The starting design is an antibody Fv that sits against a mostly helical patch of a prophage protein from Yersiniaceae. All structures and binding outcomes here are computer predictions, not measurements.

Target: MHNLTRRTYQLPLDPQTHAVMTADLLACAYQLSLNGDDSTTCFIESLIAVAAERAKNLADMLEVGAIREVRHV

Starting design: VH: QVQLQQPGAELVKPGASVKLSCKASGYTYTGYFMNWVKQRPGQGLEWIGNILFAFGYTNYNERFKSKATLTVDTSSSTAYMQLSSLTSDDSAVYYCARNDVTDRVLAYWGQGTLVTVSA VL: EIVMTQAAPSVPVTPGESVSISCRSSKSVSKLLGGPPLYWFLQRPGQSPQLLIYRASNRSSGVPDRFSGSGSGTAFTLRISRVEAEDVGVYYCLQIHKGTYTFGAGTKLELK

A model of the two together, with the target as the first chain:
């Protein structure tokens, strides 16, 4: 319990929003693979690369700490 | 709960254009294709085309490429299909139907818009 | 261009019977990890179409287990065991090939 002392995540978005955006990138890639043609290959590869990077960054941040921050707007 | 809202009917004159809408609600993702399907009275289903909501990437049935134009407005969660140079052959019900973000294709259907082309 | 053929335009049935509805593709349907991109729909009178089977053999959510799909290559079958009155309607198969969707012409299931 004591290792949860007031860490602030340095994400541009909260973890839930970050996860939803990552999932949406993967959904686009999957849908293009099913519904696209040969011209969509570069888009699919780019979407997967970005989604993989975002997923890795989120996993790394959660490994270091586990405090959610509520942002004021 | 995914819902697709379409207007019930459109009455149009030959030679005109019409822009049909399909408003999606109850869903947060944009990584899905919205499809448009034509059905003339007493006849089968014809796929017109689809559009990936997130990017506006389109696929068209070659038979409809000069007839239909698909667009999206992501801020209002609405897909549009414009039908041009209308003739009596265009009188039909036009469904929007959405893919799931996974492998269920045409999983959610609107109630359809009846387009009647009459002089 | 893909052609999807449903050879029977109409199939009369008695409630409680089992029936099979056939769909043939002019080209072999691609194999994918989740199954071929082959789908079955039911349109009941006065209603929008409803997805029954996706990827040739998977039932969509809420579809009774008396509906099953099978097939590969060019030939696919929808089987309905113990047909009920609510199963009346037109059944369509659909293939996706390189971003193009192609419906069969439909098979009408009618009670005798």
């Amino acid at each position: 319990m004591h290792n949860l002392t007031r860490r602030t995540y340095q994400l541009p978005l909260d973890p839930q929003t970050h996860a939803v955006m990552t999932a949406d990138l993967l959904a686009c890639a999957y849908q293009l693979s099913l519904n696209g043609d040969d011209s969509t290959t570069c888009f699919i590869e780019s979407l997967i690369a970005v989604a993989a990077e975002r997923a890795k960054n989120l996993a790394d941040m959660l490994e270091v700490g586990a405090i959610r921050e509520v942002r004021h707007v | 709960q995914v819902q697709l809202q379409q207007p019930g009917a459109e009455l149009v004159k030959p030679g005109a254009s019409v822009k049909l809408s399909c408003k999606a609600s109850g869903y947060t993702y944009t990584g899905y294709f919205m499809n448009w399907v034509k059905q003339r009275p007493g006849q089968g289903l014809e796929w017109i085309g689809n559009i990936l909501f997130a990017f506006g990437y389109t696929n068209y049935n070659e038979r409809f490429k000069s007839k239909a134009t698909l667009t999206v407005d992501t801020s209002s969660s609405t897909a549009y299909m414009q039908l041009s140079s209308l003739t009596s052959d265009d009188s039909a019900v036009y469904y929007c139907a959405r893919n799931d973000v996974t492998d269920r294709v045409l999983a959610y259907w609107g109630q359809g818009t009846l387009v009647t082309v009459s002089a | 261009e893909i052609v999807m053929t449903q050879a029977a335009p109409s199939v009369p049935v008695t409630p409680g019977e089992s029936v099979s509805i056939s769909c043939r593709s002019s080209k072999s349907v691609s194999k994918l990890l989740g199954g071929p991109p082959l789908y079955w729909f039911l349109q009941r009178p006065g209603q929008s179409p409803q997805l029954l089977i996706y990827r040739a053999s998977n039932r969509s959510s809420g579809v009774p287990d008396r509906f099953s799909g099978s097939g590969s290559g060019t030939a696919f079958t929808l089987r309905i065991s113990r047909v009920e009155a609510e199963d009346v309607g037109v059944y369509y198969c659909l293939q996706i090939h390189k971003g193009t969707y192609t419906f069969g012409a439909g098979t009408k299931l009618e009670l005798k």

Numbering runs sequentially along each chain. The heavy-chain loops hydrogen-bond to target Asp24 and Gln31 and cover the hydrophobic Cys28, Leu32 and Leu47. The light-chain loops reach target Tyr30 and Asn35. This is our first working design.

Heavy-chain Gly31 and Thr102 make backbone hydrogen bonds to target Asp24 and Gln31, respectively. Does changing both glycine 31 and threonine 102 to alanine hold the target more firmly?

Prediction: No, far less firmly. The mutant has no reliable pose, so neither mutation can be singled out.

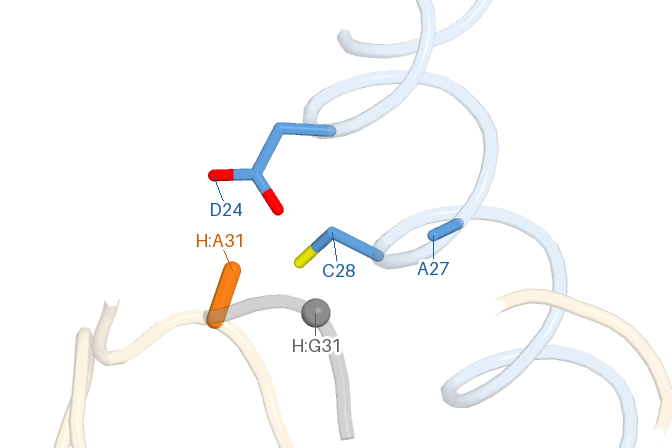
Heavy-chain glycine 31 to alanine near target Asp24, Ala27 and Cys28, with the old residue gray, the new orange and the target blue. The close-ups each come from a single predicted structure, whose polar contacts are dashed; the text counts only contacts that most of the models share.

Heavy-chain Ala54 grazes target Cys28. What does alanine 54 to leucine do to binding?

Prediction: Essentially nothing. Leucine rests against Cys28, and light-chain Gly99 gains a backbone bond to target Asn35, but added contact need not mean added strength.

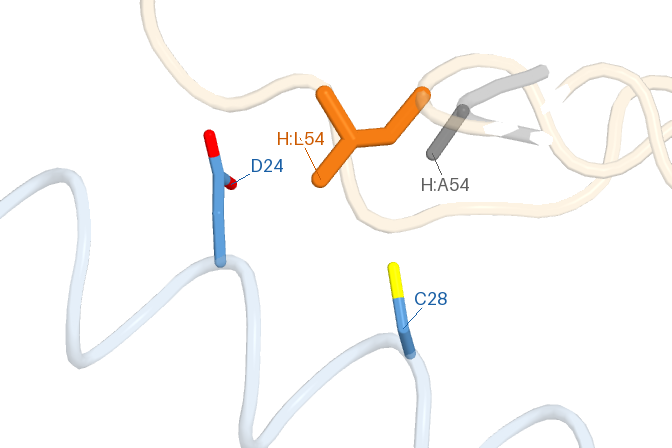
Heavy-chain alanine 54 to leucine near target Asp24 and Cys28.

Heavy-chain Thr102 bonds to target Gln31 through its backbone. Does threonine 102 to asparagine tighten or loosen the complex?

Prediction: Neither, to speak of. The bond survives, probably because asparagine offers the same backbone atoms.

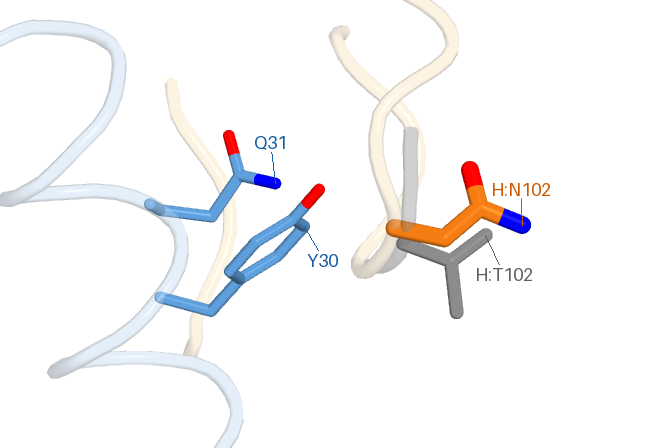
Heavy-chain threonine 102 to asparagine near target Tyr30 and Gln31.

Heavy-chain Asn99, in CDR-H3, hydrogen-bonds to target Gln31. Does binding rise with asparagine 99 to tyrosine?

Prediction: No, it falls sharply. No dependable pose emerges; a bulky ring may not fit where the small amide bonded.

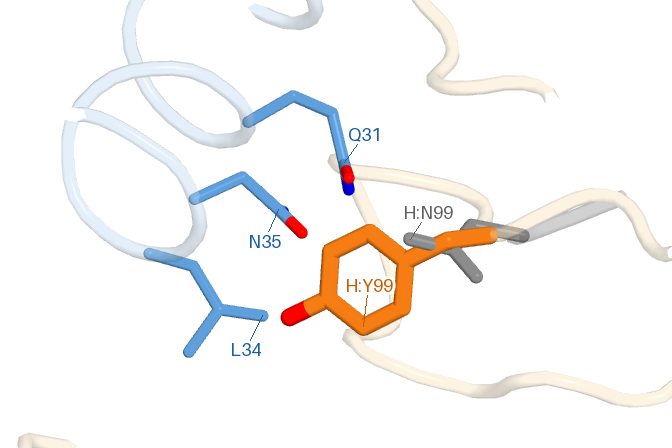
Heavy-chain asparagine 99 to tyrosine, overlaid on the earlier pose, near target Gln31, Leu34 and Asn35.

Heavy-chain Tyr29 lies against target Val20 and Asp24, while heavy-chain Val101 touches Ala27 and bonds to Gln31. Is binding better or worse with tyrosine 29 to tryptophan plus valine 101 to glutamine?

Prediction: Most likely neither. Tryptophan also reaches target Ala23 and glutamine keeps valine's contacts, suggesting both positions tolerate larger residues.

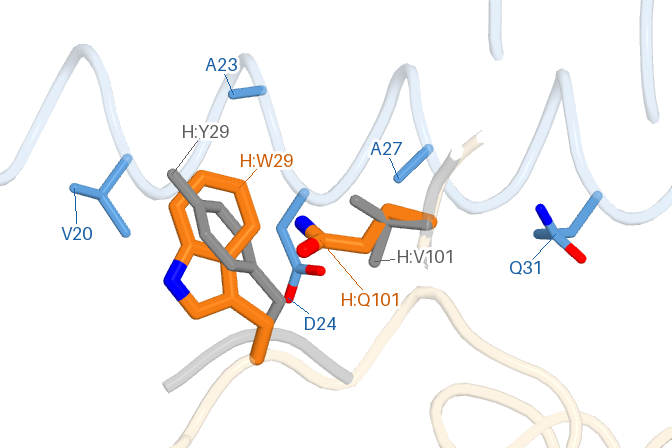
Heavy-chain tyrosine 29 to tryptophan and valine 101 to glutamine near target Val20, Asp24 and Ala27.

Heavy-chain Asn50 brushes target Asn35, and heavy-chain Asp103 leans on Tyr30. Do asparagine 50 to isoleucine and aspartate 103 to serine give a firmer hold?

Prediction: No, a weaker one. The pose is too uncertain for contacts to explain why.

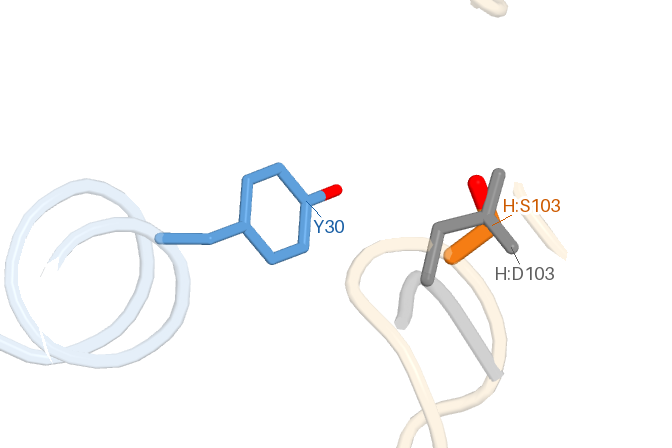
Heavy-chain aspartate 103 to serine, overlaid on the earlier pose, near target Tyr30.

Light-chain Lys31 has no lasting target contact, and light-chain Lys98 skims target Gly36 and Asp37. What follows from lysine 31 to glutamate plus lysine 98 to glutamine?

Prediction: Enhanced binding, making this the working design. Gln98 touches Asp37, and target Asn35 gains hydrogen bonds with the light-chain Gln98 and Gly99 backbones and heavy-chain Asn59. It loses its bond to light-chain Tyr101 and its contact with heavy-chain Phe33. Either this rearrangement or the reduced positive charge could be helping.

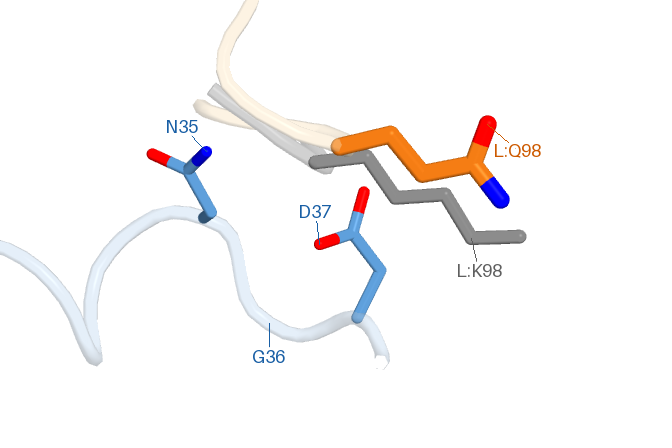
Light-chain lysine 98 to glutamine near target Asn35, Gly36 and Asp37.

Light-chain Pro37, in CDR-L1, makes no consistent target contact. Does proline 37 to isoleucine tighten or loosen the complex?

Prediction: It tightens the complex, and the mutation is kept. Isoleucine only grazes target Leu34, so the benefit may be indirect. Target Tyr30 gains packing from light-chain Leu32 and a hydrogen bond from heavy-chain Asp103, while heavy-chain Phe55 reaches target Phe43. The recently gained heavy-chain Asn59 bond and target Asp37 contact disappear.

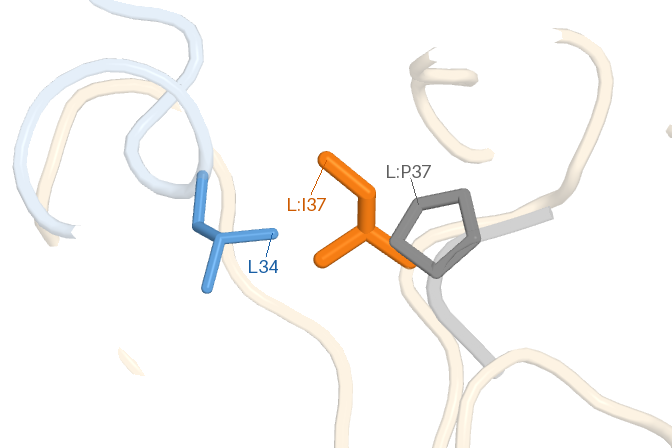
Light-chain proline 37 to isoleucine near target Leu34.

Heavy-chain Tyr29 now covers target Val20, Ala23 and Asp24. Does binding rise with tyrosine 29 to arginine?

Prediction: No, it stays about flat. Arginine forms a salt bridge with Asp24, perhaps offset by losing the Ala23 contact and heavy-chain Gly31's bond to Asp24.

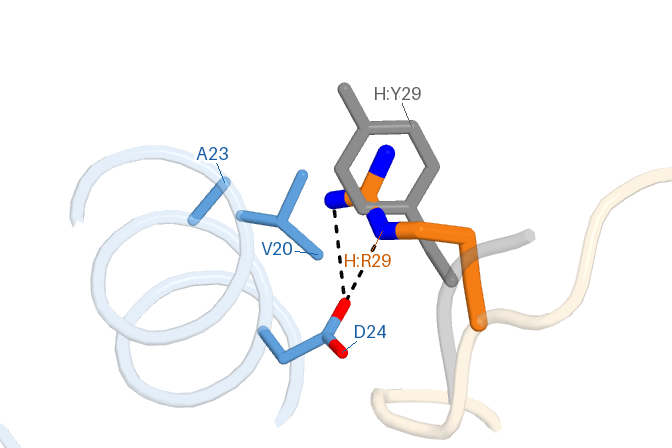
Heavy-chain tyrosine 29 to arginine near target Val20, Ala23 and Asp24.

Light-chain Gln98 pairs backbone to backbone with target Asn35. Is binding better or worse after reverting glutamine 98 to lysine?

Prediction: Most likely neither. Lysine makes the same bond, so glutamine's side chain seems dispensable here, though the working design retains it.

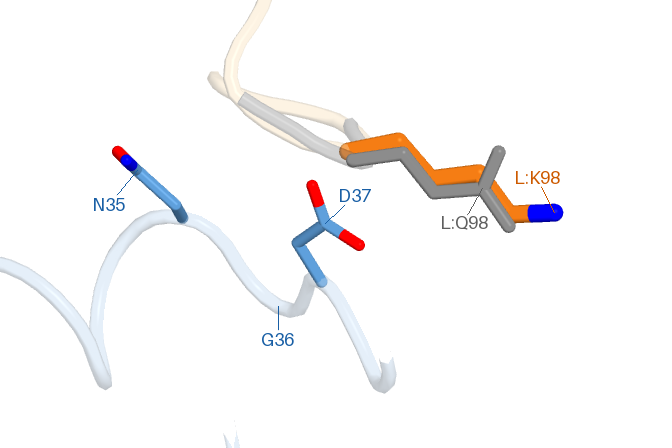
Light-chain glutamine 98 to lysine near target Asn35, Gly36 and Asp37.

Heavy-chain Tyr29 meets target Val20, Ala23 and Asp24, and heavy-chain Phe33 presses against target Gln31 and Leu32. Do tyrosine 29 to lysine and phenylalanine 33 to alanine hold the target more firmly?

Prediction: No, less firmly. Lysine keeps only Val20, and alanine scarcely reaches Gln31. Lost aromatic packing is the likely cost, despite new contacts elsewhere.

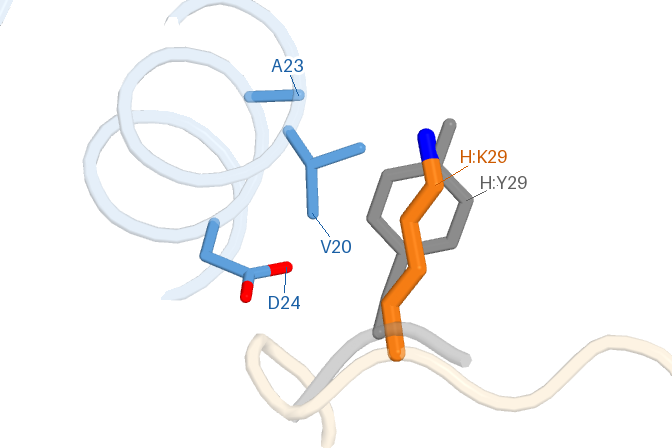
Heavy-chain tyrosine 29 to lysine near target Val20, Ala23 and Asp24.

Heavy-chain Phe33 covers target Gln31 and Leu32, while heavy-chain Asp103 bonds to Tyr30. How do phenylalanine 33 to serine and aspartate 103 to isoleucine affect binding?

Prediction: Greatly reduced binding. Serine hydrogen-bonds to Gln31, and isoleucine holds Tyr30 through packing and a backbone bond. However, heavy-chain Val101 and Thr102 lose their bonds to Gln31. New polar contacts apparently cannot replace the ring and that network.

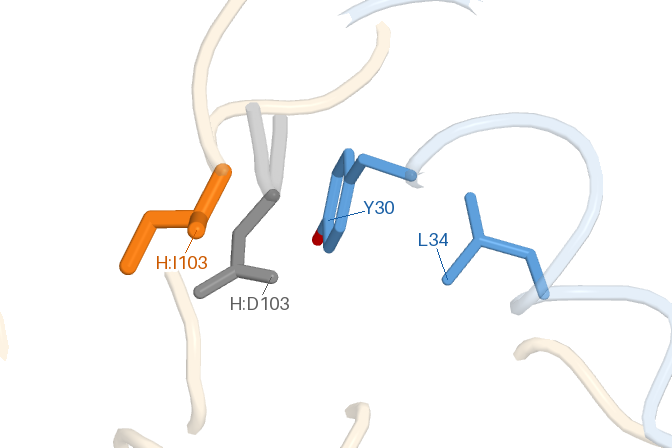
Heavy-chain aspartate 103 to isoleucine near target Tyr30 and Leu34.

Heavy-chain Tyr29 and Gly31 both engage target Asp24, by packing and a backbone bond respectively. Do tyrosine 29 to lysine and glycine 31 to phenylalanine tighten or loosen the complex?

Prediction: They loosen it greatly. Lysine hardly meets Asp24, and phenylalanine lies against Asp24 and Cys28 without glycine's bond. Heavy-chain Val101 lets go of target Ala27 and Gln31, suggesting that the added bulk displaces CDR-H3.

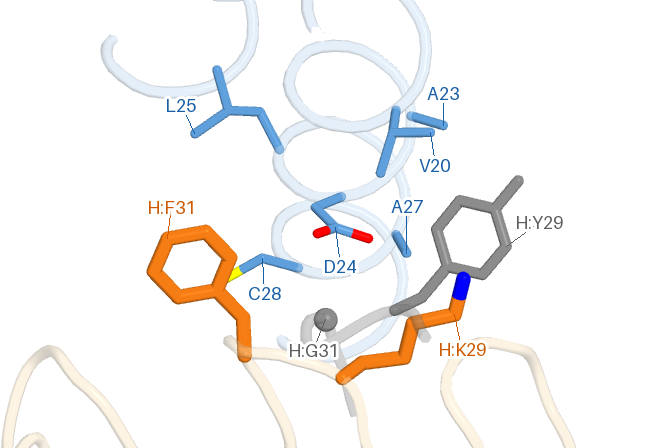
Heavy-chain glycine 31 to phenylalanine and tyrosine 29 to lysine near target Val20, Asp24 and Cys28.

Light-chain Leu32 nestles against target Tyr30, Ser33 and Leu34. Does binding rise with leucine 32 to isoleucine?

Prediction: No, it stays roughly level. The similar side chain covers the same residues, which probably suffices. Light-chain Leu33 gains contact with Tyr30, while light-chain Arg55 and heavy-chain Val101 lose hydrogen bonds.

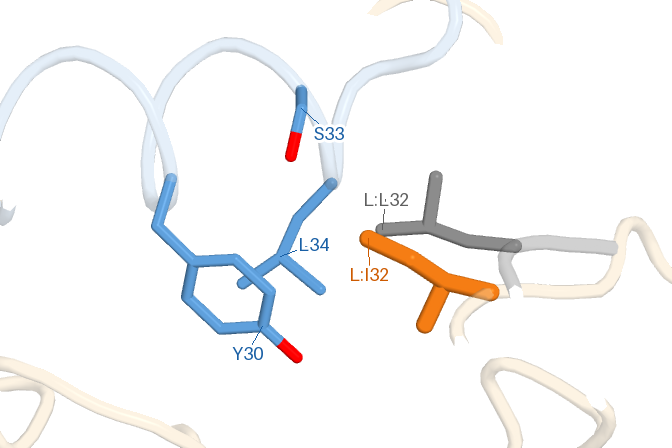
Light-chain leucine 32 to isoleucine near target Tyr30, Ser33 and Leu34.

Heavy-chain Tyr29 contacts target Val20, Ala23 and Asp24, heavy-chain Val101 meets Ala27 and Gln31, and light-chain Ser30 has no regular target partner. Is binding better or worse with tyrosine 29 to arginine, valine 101 to threonine and serine 30 to proline?

Prediction: Better, most likely, and all three join the working design. Arginine again gains the Asp24 salt bridge as heavy-chain Gly31 loses its bond. Threonine keeps valine's contacts, and proline stays off the target. Arginine alone was neutral, so the other mutations or the combination presumably matter, though the contacts don't show how.

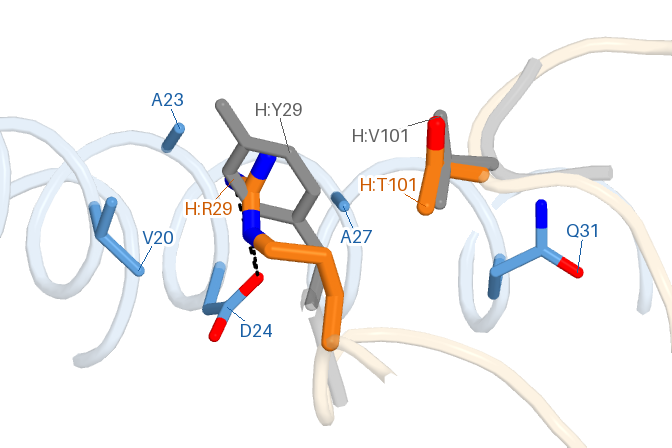
Heavy-chain tyrosine 29 to arginine and valine 101 to threonine near target Asp24, Ala27 and Gln31.

Heavy-chain Phe55 sits among target Leu25, Cys28, Phe43 and Leu47; light-chain Ile37 brushes Leu34, and light-chain Ile96 touches Asn35. Do phenylalanine 55 to tyrosine, isoleucine 37 to valine and isoleucine 96 to leucine give a firmer hold?

Prediction: No, a weaker one. Tyrosine loses Leu25, valine still skims Leu34, and leucine adds contact with it. Light-chain Leu32 slips off target Tyr30 and Ser33. That slippage, or a hydroxyl in a greasy patch, could be responsible.

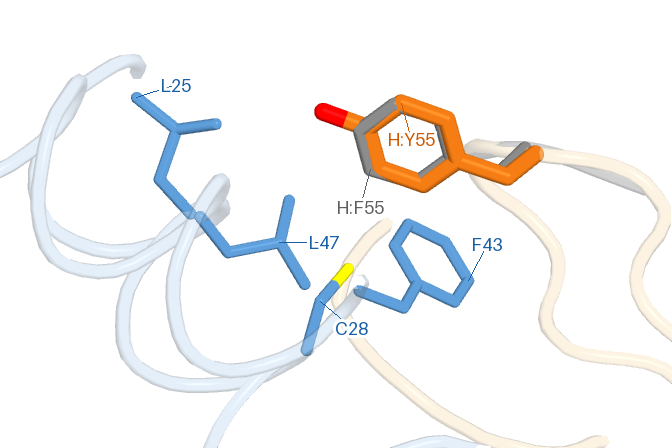
Heavy-chain phenylalanine 55 to tyrosine near target Leu25, Cys28, Phe43 and Leu47.

Heavy-chain Gly31 now grazes the target helix around Asp24, light-chain Leu32 covers Tyr30, Ser33 and Leu34, and light-chain Ile37 brushes Leu34. What comes of glycine 31 to aspartate, leucine 32 to aspartate and isoleucine 37 to leucine?

Prediction: Greatly reduced binding. Heavy-chain Asp31 presses a negative charge against target Asp24, which loses its bonds to heavy-chain Thr30. Light-chain Asp32 disengages, while Leu37 still grazes Leu34. Repulsion and lost hydrophobic packing are both plausible causes.

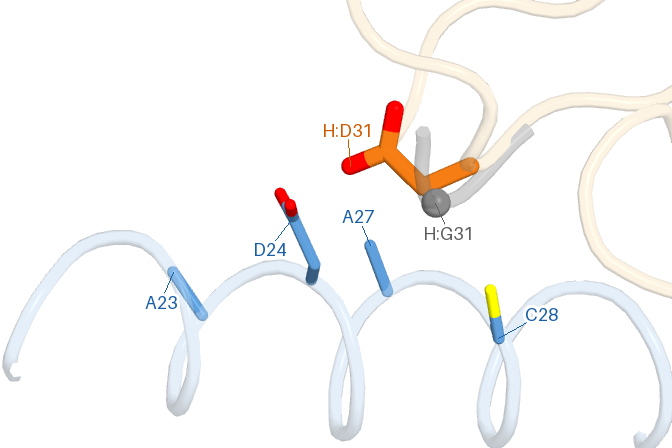
Heavy-chain glycine 31 to aspartate near target Ala23, Asp24, Ala27 and Cys28.

The best design overall carries heavy-chain Arg29 and Thr101 with light-chain Pro30, Glu31, Ile37 and Gln98. It is predicted to bind far better than the start, with moderate confidence in its interface.

Final design: VH: QVQLQQPGAELVKPGASVKLSCKASGYTRTGYFMNWVKQRPGQGLEWIGNILFAFGYTNYNERFKSKATLTVDTSSSTAYMQLSSLTSDDSAVYYCARNDTTDRVLAYWGQGTLVTVSA VL: EIVMTQAAPSVPVTPGESVSISCRSSKSVPELLGGPILYWFLQRPGQSPQLLIYRASNRSSGVPDRFSGSGSGTAFTLRISRVEAEDVGVYYCLQIHQGTYTFGAGTKLELK

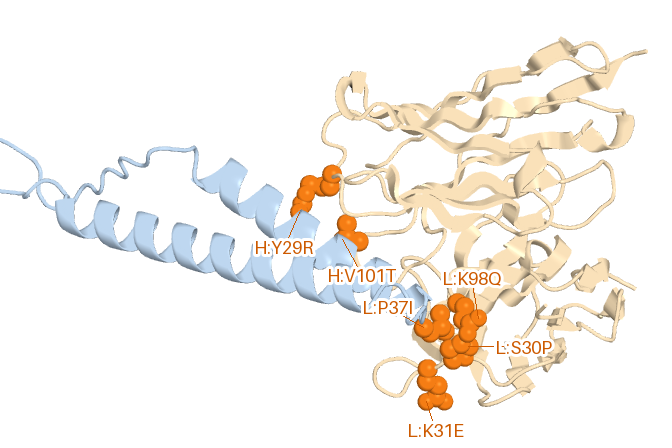
The final complex, with the target pale blue, the binder pale orange and mutated side chains as orange spheres.

So what does this target want? The predictions favor hydrogen bonds to its polar residues. Target Asp24 pairs with heavy-chain Thr30 and Arg29, although an aromatic also serves at 29. Target Gln31 takes the small amide of heavy-chain Asn99 and the backbone of residues 100 to 102, with some side-chain freedom at 101 and 102. Target Tyr30 bonds to heavy-chain Asp103 and light-chain Arg55, and target Asn35 to the light-chain backbone at 98 and 99.

Around these, the predictions favor hydrophobic cover: heavy-chain Phe33, Leu52, Phe55 and Tyr57 over the target's Cys28, Leu32 and Phe43 patch, leucine or isoleucine at light-chain 32, and isoleucine over proline at light-chain 37. They disfavor a bulky ring at heavy-chain 99. On the evidence of combined mutations only, they also argue against replacing heavy-chain Gly31, shrinking heavy-chain Phe33, or putting an acid beside target Asp24 or at light-chain 32.